Client: What is the target, and where does the antibody sit on it?

Consultant: It is bacterial holo-[acyl-carrier-protein] synthase, which attaches a phosphopantetheine arm to acyl carrier protein. The site spans a largely hydrophobic strand surface and neighboring helices that mix nonpolar and charged side chains. Every structure and every verdict on binding here is computed, not measured.

Client: These are the sequences, numbered sequentially along each chain.

Target: MSAGLGIDLVRIERIRRVLDDHPERFRSRVFTPTECRDAADRGAGEVASLAARFAAKEAALKALGTGRGSGIGWKDVEVQRTGSGAPILLLHGAAADRARMLGLSNWRVSLTHDRETAGAVVVANSTGGPA

Starting Fv: VH: QVQLVQSGAEVKKPGSSVKVSCKASGYISANLLINWVRQAPGQGLEYLGIILISEGIANYNEKFKGRVTITADKSTSTAYMELSSLRSEDTAVYYCARWDPGPNEGNSLMDVWGQGTMVTVSS VL: DVVMTQSPLSLPVTLGQPASISCRSSQSLDFEFSPIKLYWFQQRPGQSPRRLIYQVSYRSSGVPDRFSGSGSGTDFTLKISRVEAEDVGVYYCMQAWTSQYTFGQGTKLEIK

Backbone model:
């Protein structure tokens, strides 16, 4: 069975340095307002939360089999939380179009981090045909 | 401390199939993935695909799609790679390599490899 | 797909001398804010491959500091500051930018 699968890891210190150097640009270019709000709600955990979401965006692009230069922007992949706090993955715009063309659906994400590294696993099922 | 142990060498006839196993042991996480890579005699490395053990979900190198099937047994932490319609060009050593993004792991992509499984296809 | 091209393909080196291996990608591996997903592997004769370098320049555990990696864009380099007998083998670069991982052709390092 062929399916979408992507994994990425990012060092939290790298995200901290990017935020220090480009506090407004990095947030506004890479994250949706909802993602920024959800990360800010984590207080001291904000940087780790942003790092995990960044890893999820990279993992999703890998699962779609394209680089970022294919017209898919960072915000075309969005991580939100359910009422229970579980992460969910939403695709928009060019990312959603690519997923449809590949017959990929039922997108799932798992986020993790420790003190130094954040990571994400993104999976999608093959539908066997276009939606 | 993680080890990947592969099944033994195989000799096969053209047109048949081969199934190679790769068992992970030691400290492993629920996010364990197994990559498959092959190397024909005297040649370089060629990626075949990857599987997420816990979900049994696989991705393939498009060159091999339709002939390669990668599966997993979550209960034994074992991945399997099956190659069908074998040709003499499929003679190679088949390797598995892990990606386990558990806590306190740096980038673990292909940091641990199995010992390799020689598959010989001859008439 | 992203094509990875190594040079030289054969590299005879005198013991104790430096060695340098080039790897070029068919498209830039740079992207704003992302770490570069470029890896180096060593395969000694008769052995499985071993990861040496991940994300351009980070040494894997147990890799001696005489190995170093550098580069950006499309051009990447693995250097060995002083070649030792145990360094004999074939070296591969690999990109993990896309889910279709691709390796360079390999560079065979031999002692003159």
């Amino acid at each position: 069975m062929s399916a979408g699968l992507g994994i990425d890891l990012v060092r939290i210190e790298r995200i901290r340095r990017v935020l220090d150097d480009h506090p407004e640009r990095f947030r506004s270019r890479v994250f949706t307002p909802t993602e920024c709000r959800d990360a800010a709600d984590r207080g001291a955990g904000e940087v780790a939360s942003l790092a995990a979401r960044f890893a999820a965006k990279e993992a999703a692009l890998k699962a779609l089999g394209t680089g970022r230069g294919s017209g898919i922007g960072w915000k075309d992949v969005e991580v939100q939380r359910t009422g229970s706090g579980a992460p969910i993955l939403l695709l928009h715009g060019a990312a959603a179009d690519r997923a449809r063309m590949l017959g990929l659906s039922n997108w799932r994400v798992s986020l993790t981090h420790d003190r130094e590294t954040a990571g994400a696993v993104v999976v999608a099922n093959s539908t066997g045909g276009p939606a | 401390q993680v080890q990947l142990v592969q099944s033994g060498a195989e000799v096969k006839k053209p047109g048949s199939s081969v199934k190679v196993s790769c068992k992970a042991s030691g400290y492993i996480s629920a996010n364990l993935l197994i990559n498959w890579v092959r190397q024909a005699p005297g040649q370089g490395l060629e990626y075949l695909g990857i599987i997420l053990i816990s979900e049994g979900i696989a991705n393939y190198n498009e060159k091999f799609k339709g002939r390669v099937t990668i599966t997993a047994d979550k209960s034994t932490s074992t991945a399997y790679m099956e190659l069908s319609s074998l040709r003499s060009e499929d003679t190679a050593v088949y390797y598995c390599a892990r990606w386990d993004p558990g806590p306190n792991e740096g980038n673990s992509l292909m940091d641990v490899w199995g010992q390799g499984t020689m598959v010989t296809v001859s008439s | 797909d992203v094509v990875m091209t190594q040079s030289p393909l054969s590299l005879p080196v005198t013991l104790g001398q430096p060695a340098s291996i080039s790897c070029r990608s068919s498209q830039s591996l740079d992207f704003e804010f992302s770490p570069i997903k470029l890896y180096w592997f060593q395969q000694r004769p008769g052995q499985s491959p071993r990861r040496l370098i991940y994300q351009v320049s980070y040494r894997s555990s147990g890799v001696p500091d005489r190995f170093s990696g550098s580069g950006s864009g499309t051009d990447f380099t693995l250097k060995i500051s002083r070649v030792e007998a145990e360094d004999v083998g074939v070296y591969y670069c690999m990109q993990a930018w896309t889910s279709q991982y691709t390796f360079g052709q390999g560079t065979k390092l031999e002692i003159k």

Taking that as the baseline, would light E32→H strengthen the grip on the target?

Consultant: No, it is predicted to weaken it. This CDR-L1 glutamate forms salt bridges with target R25 and R29. Histidine is mostly uncharged, so it probably cannot hold that arginine pair. The mutant has no reliable placement on the target, which leaves its contacts unknown.

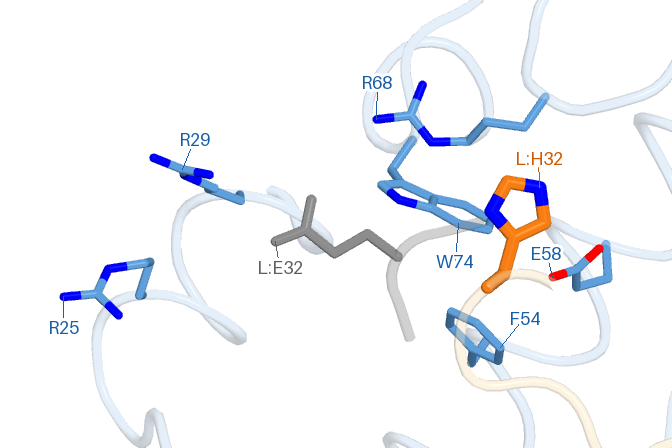
Light E32→H near target R25 and R29, with the old side chain gray, the new one orange and target residues blue. Here and below, any dashes link polar atoms that lie close in one sampled model; the text follows the consensus of the predictions, so the two can differ.

Client: Briefly, what does light F33→K do to binding?

Consultant: It impairs predicted binding. Light F33, also in CDR-L1, nestles among target V18, F26, V30 and F54, while its backbone hydrogen-bonds to target R14. No trustworthy bound structure emerges with lysine, plausibly because burying a charge among those nonpolar side chains is costly.

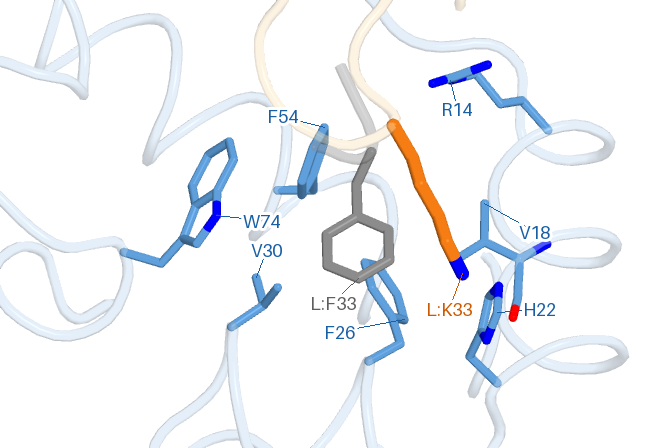
Light F33→K, laid onto the baseline's pose, with target V18, F26, V30 and F54.

Client: Choose one label for light F33→Q: beneficial, detrimental or neutral.

Consultant: Detrimental, by prediction, and the binding position is again uncertain. Glutamine is uncharged, so charge cannot be the whole problem here. Its polar amide is probably a poor substitute for a ring in a hydrophobic pocket.

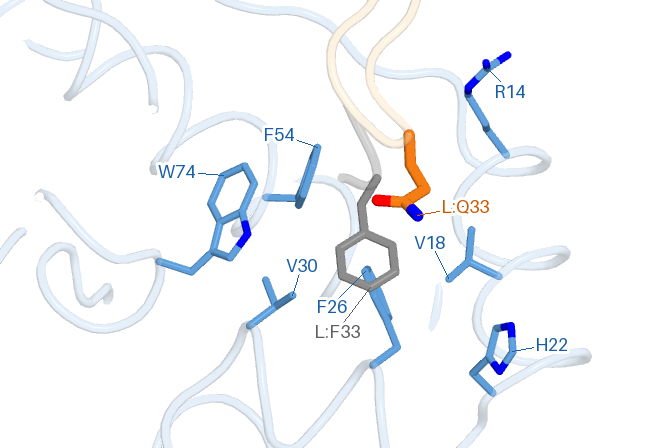
Light F33→Q with target R14, V18, F26, V30 and F54.

Client: Is the light S34→Y mutant going to bind worse?

Consultant: Yes, worse binding is expected. This CDR-L1 serine hydrogen-bonds to target E58 and R68, and through its backbone to target R14. Tyrosine keeps a hydroxyl but carries it much farther out, on a bulky ring. It may crowd that polar network, though the modelled complex is too uncertain to show it.

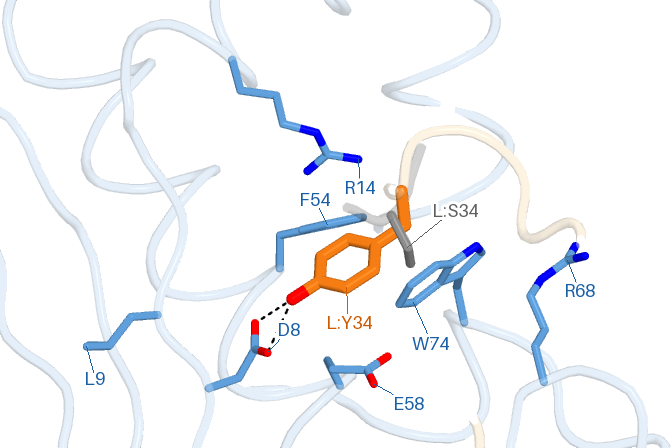
Light S34→Y with target R14, E58 and R68.

Client: Would light F33→V tighten the grip?

Consultant: No, the predicted grip is weaker, with no dependable docking arrangement. Valine is hydrophobic but short and branched, and probably cannot span the pocket from target V18 to F54 as phenylalanine does. Nonpolar character alone seems insufficient. The starting design remains the baseline.

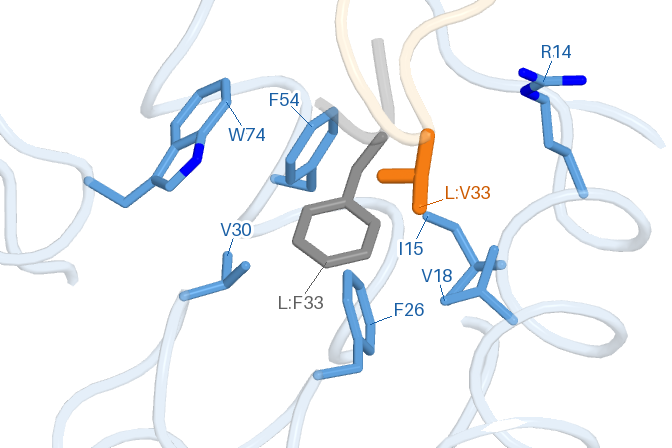
Light F33→V with target V18, F26, V30 and F54.

Client: In brief, heavy E105→L and binding?

Consultant: It improves predicted binding greatly, and this mutant becomes the baseline. The CDR-H3 glutamate has no stable partner, and leucine only grazes target D114. Elsewhere, heavy E55 gains a salt bridge with target R108, and heavy W99 and N107 both settle against target L9. Removing a negative charge near an aspartate may let the loop seat better, but leucine's own contact does not explain so large a gain.

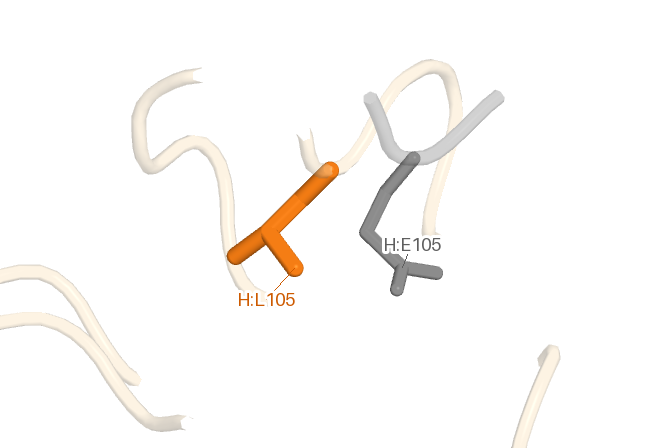
Heavy E105→L, with no target residue close enough to be drawn.

Client: Is heavy G106→S beneficial, detrimental or neutral?

Consultant: Neutral, as computed, so glycine stays. From CDR-H3 it only brushes target L9, D114 and T117. Serine hydrogen-bonds to target D114 through both backbone and side chain, and light P35 gains contact with target L9, but light F33 loses contact with target V30. These shifts may cancel, and new hydrogen bonds often add little when they merely replace bonds to water.

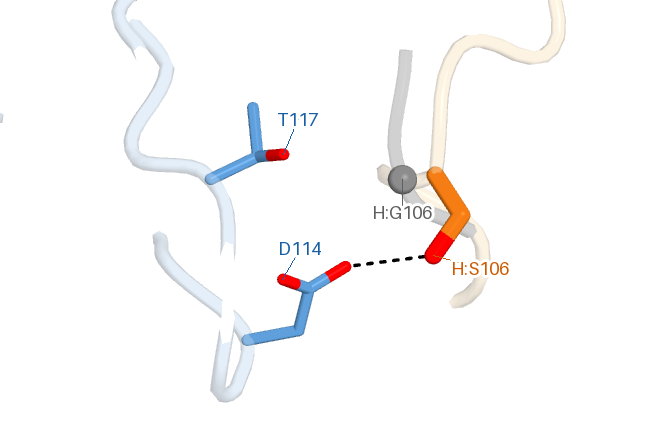
Heavy G106→S with target D114 and T117.

Client: Will the light E32→M mutant bind worse?

Consultant: Yes, it is predicted to, and the baseline keeps glutamate. Methionine gives up the salt bridges with target R25 and R29 and lies against target W74, while light S34 picks up contact with target F54. That packing apparently cannot repay the lost charge pairing. Together with histidine, this suggests that the negative charge matters here.

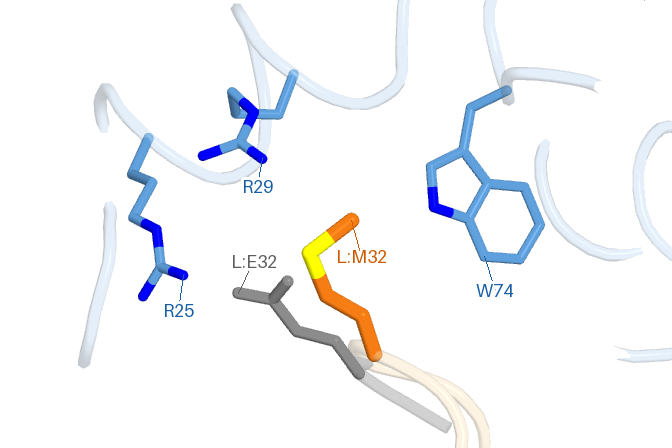
Light E32→M with target R25, R29 and W74.

Client: Would heavy P101→V strengthen the hold on the target?

Consultant: Yes, it strengthens modelled binding and joins the baseline. The CDR-H3 proline rests on target I7 and V121, with a backbone hydrogen bond to target T112. Valine keeps target V121 and trades the other contacts for packing against target L9 and G119. Its branched, nonpolar side chain may fit these strands better, and losing proline's ring may free the backbone to adjust.

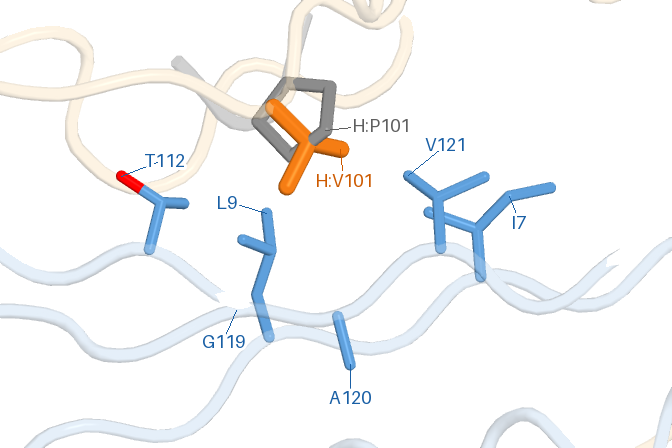
Heavy P101→V with target I7, L9, T112, G119 and V121.

Client: Briefly, how does light W97→F affect binding?

Consultant: It has no predicted effect, so tryptophan stays. Either residue at this CDR-L3 position leans on target R68. Aromatic faces pair well with arginine, and the smaller ring seems sufficient.

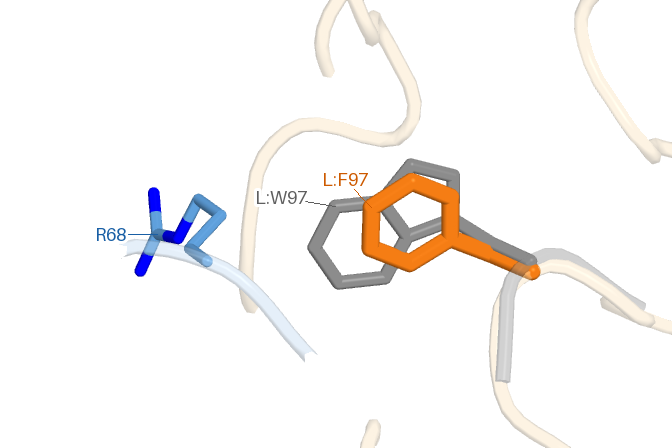
Light W97→F beside target R68.

Client: Which label fits light F31→Y: beneficial, detrimental or neutral?

Consultant: Neutral in the prediction, and it is not carried forward. Both rings at this CDR-L1 position lie against target R68 and W74. The added hydroxyl finds no evident partner, so the shared ring probably does the work.

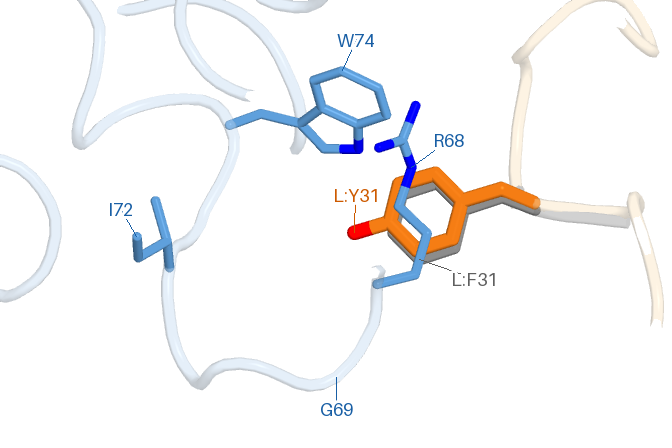
Light F31→Y with target R68, G69, I72 and W74.

Client: Is the heavy W99→T mutant going to bind worse?

Consultant: No, it is expected to bind better, and it becomes the baseline. The CDR-H3 tryptophan presses against target I7 and L9, which threonine hardly reaches. However, heavy V101 now adds contacts with target I7 and A120. A reasonable inference is that removing the bulky ring lets the valine settle more fully onto the strands. Whether threonine would help without that valine is unknown.

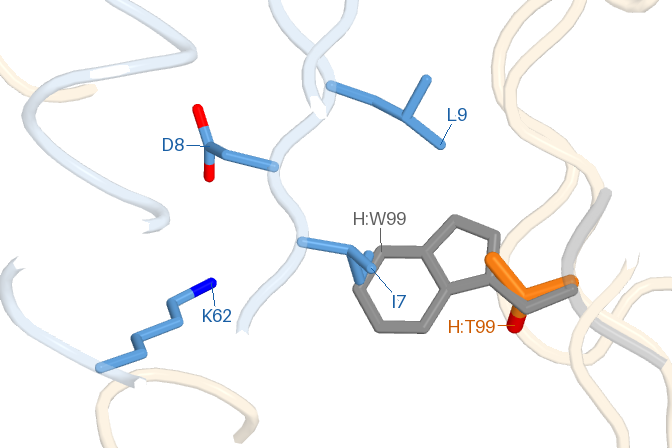
Heavy W99→T with target I7, D8, L9 and K62.

Client: Would heavy L33→R give a stronger grip?

Consultant: No, the predicted grip is far weaker, so leucine stays. This CDR-H1 residue covers target L5 and I7, whereas the arginine mutant cannot be placed with any certainty. A long, charged side chain probably disrupts the hydrophobic fit and is costly to pull out of water.

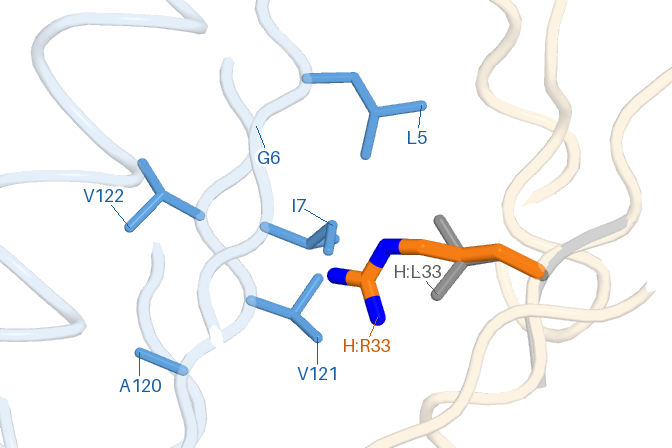
Heavy L33→R, laid onto the baseline's pose, with target L5, I7 and V121.

Client: On the baseline that now has heavy T99, what does light F31→Y do to binding?

Consultant: Essentially nothing, by prediction, and phenylalanine is kept. Both rings again contact target R68 and W74, so the heavy-chain replacement seems to create no use for the hydroxyl.

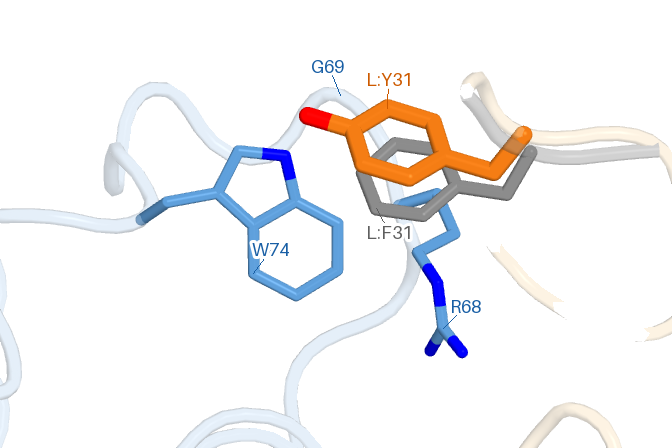
Light F31→Y with target R68, G69 and W74.

Client: And light W97→F on this baseline: beneficial, detrimental or neutral?

Consultant: Neutral for computed binding, so the baseline stands. Phenylalanine preserves the contact with target R68, and light F33 gains one with target H22. An extra contact need not bring a detectable advantage.

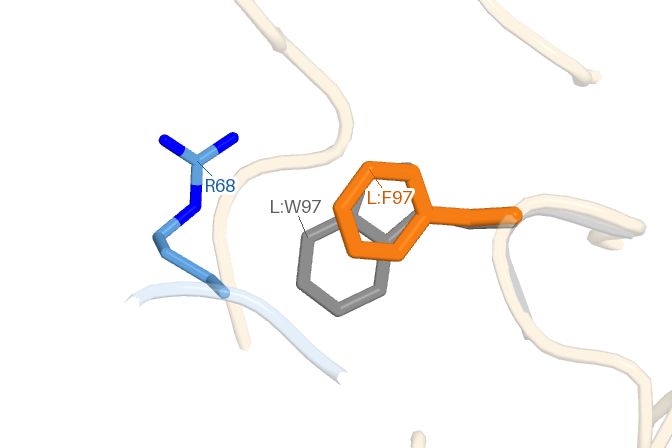
Light W97→F next to target R68.

Client: Which design comes out best overall?

Consultant: The one combining heavy E105→L, P101→V and W99→T, all in CDR-H3, with the light chain unchanged. It is predicted to bind far better than the start, and its interface is modelled with confidence.

Final Fv: VH: QVQLVQSGAEVKKPGSSVKVSCKASGYISANLLINWVRQAPGQGLEYLGIILISEGIANYNEKFKGRVTITADKSTSTAYMELSSLRSEDTAVYYCARTDVGPNLGNSLMDVWGQGTMVTVSS VL: DVVMTQSPLSLPVTLGQPASISCRSSQSLDFEFSPIKLYWFQQRPGQSPRRLIYQVSYRSSGVPDRFSGSGSGTDFTLKISRVEAEDVGVYYCMQAWTSQYTFGQGTKLEIK

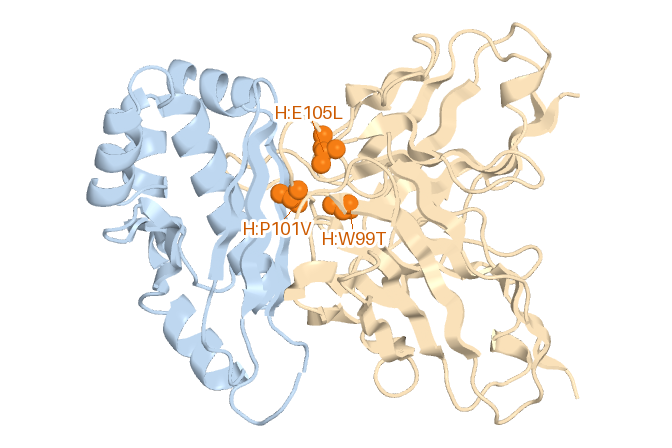
The whole final complex, with the target pale blue, the binder pale orange and the side chains that differ from the start as orange spheres.

Client: So what does this target want from a binder?

Consultant: On the strands, the predictions favor compact hydrophobic side chains: heavy L33 over target L5 and I7, and heavy V101 across target I7, L9 and G119 to V121. Heavy L52 extends that patch and heavy E55 pairs with target R108, though no mutant tests either. Nearby, threonine is preferred to bulky tryptophan at heavy 99, and leucine to glutamate at heavy 105.

On the helices, they favor an acid at light 32 for target R25 and R29, phenylalanine at light 33 for the hydrophobic pocket, and small, polar serine at light 34. Light K37, also untested, bridges to target D8 and E58. Light 31 and 97 each accept either aromatic tried against target R68.

They disfavor a positive charge at heavy 33 or light 33, a polar or short side chain at light 33, a bulky ring at light 34, and loss of the negative charge at light 32.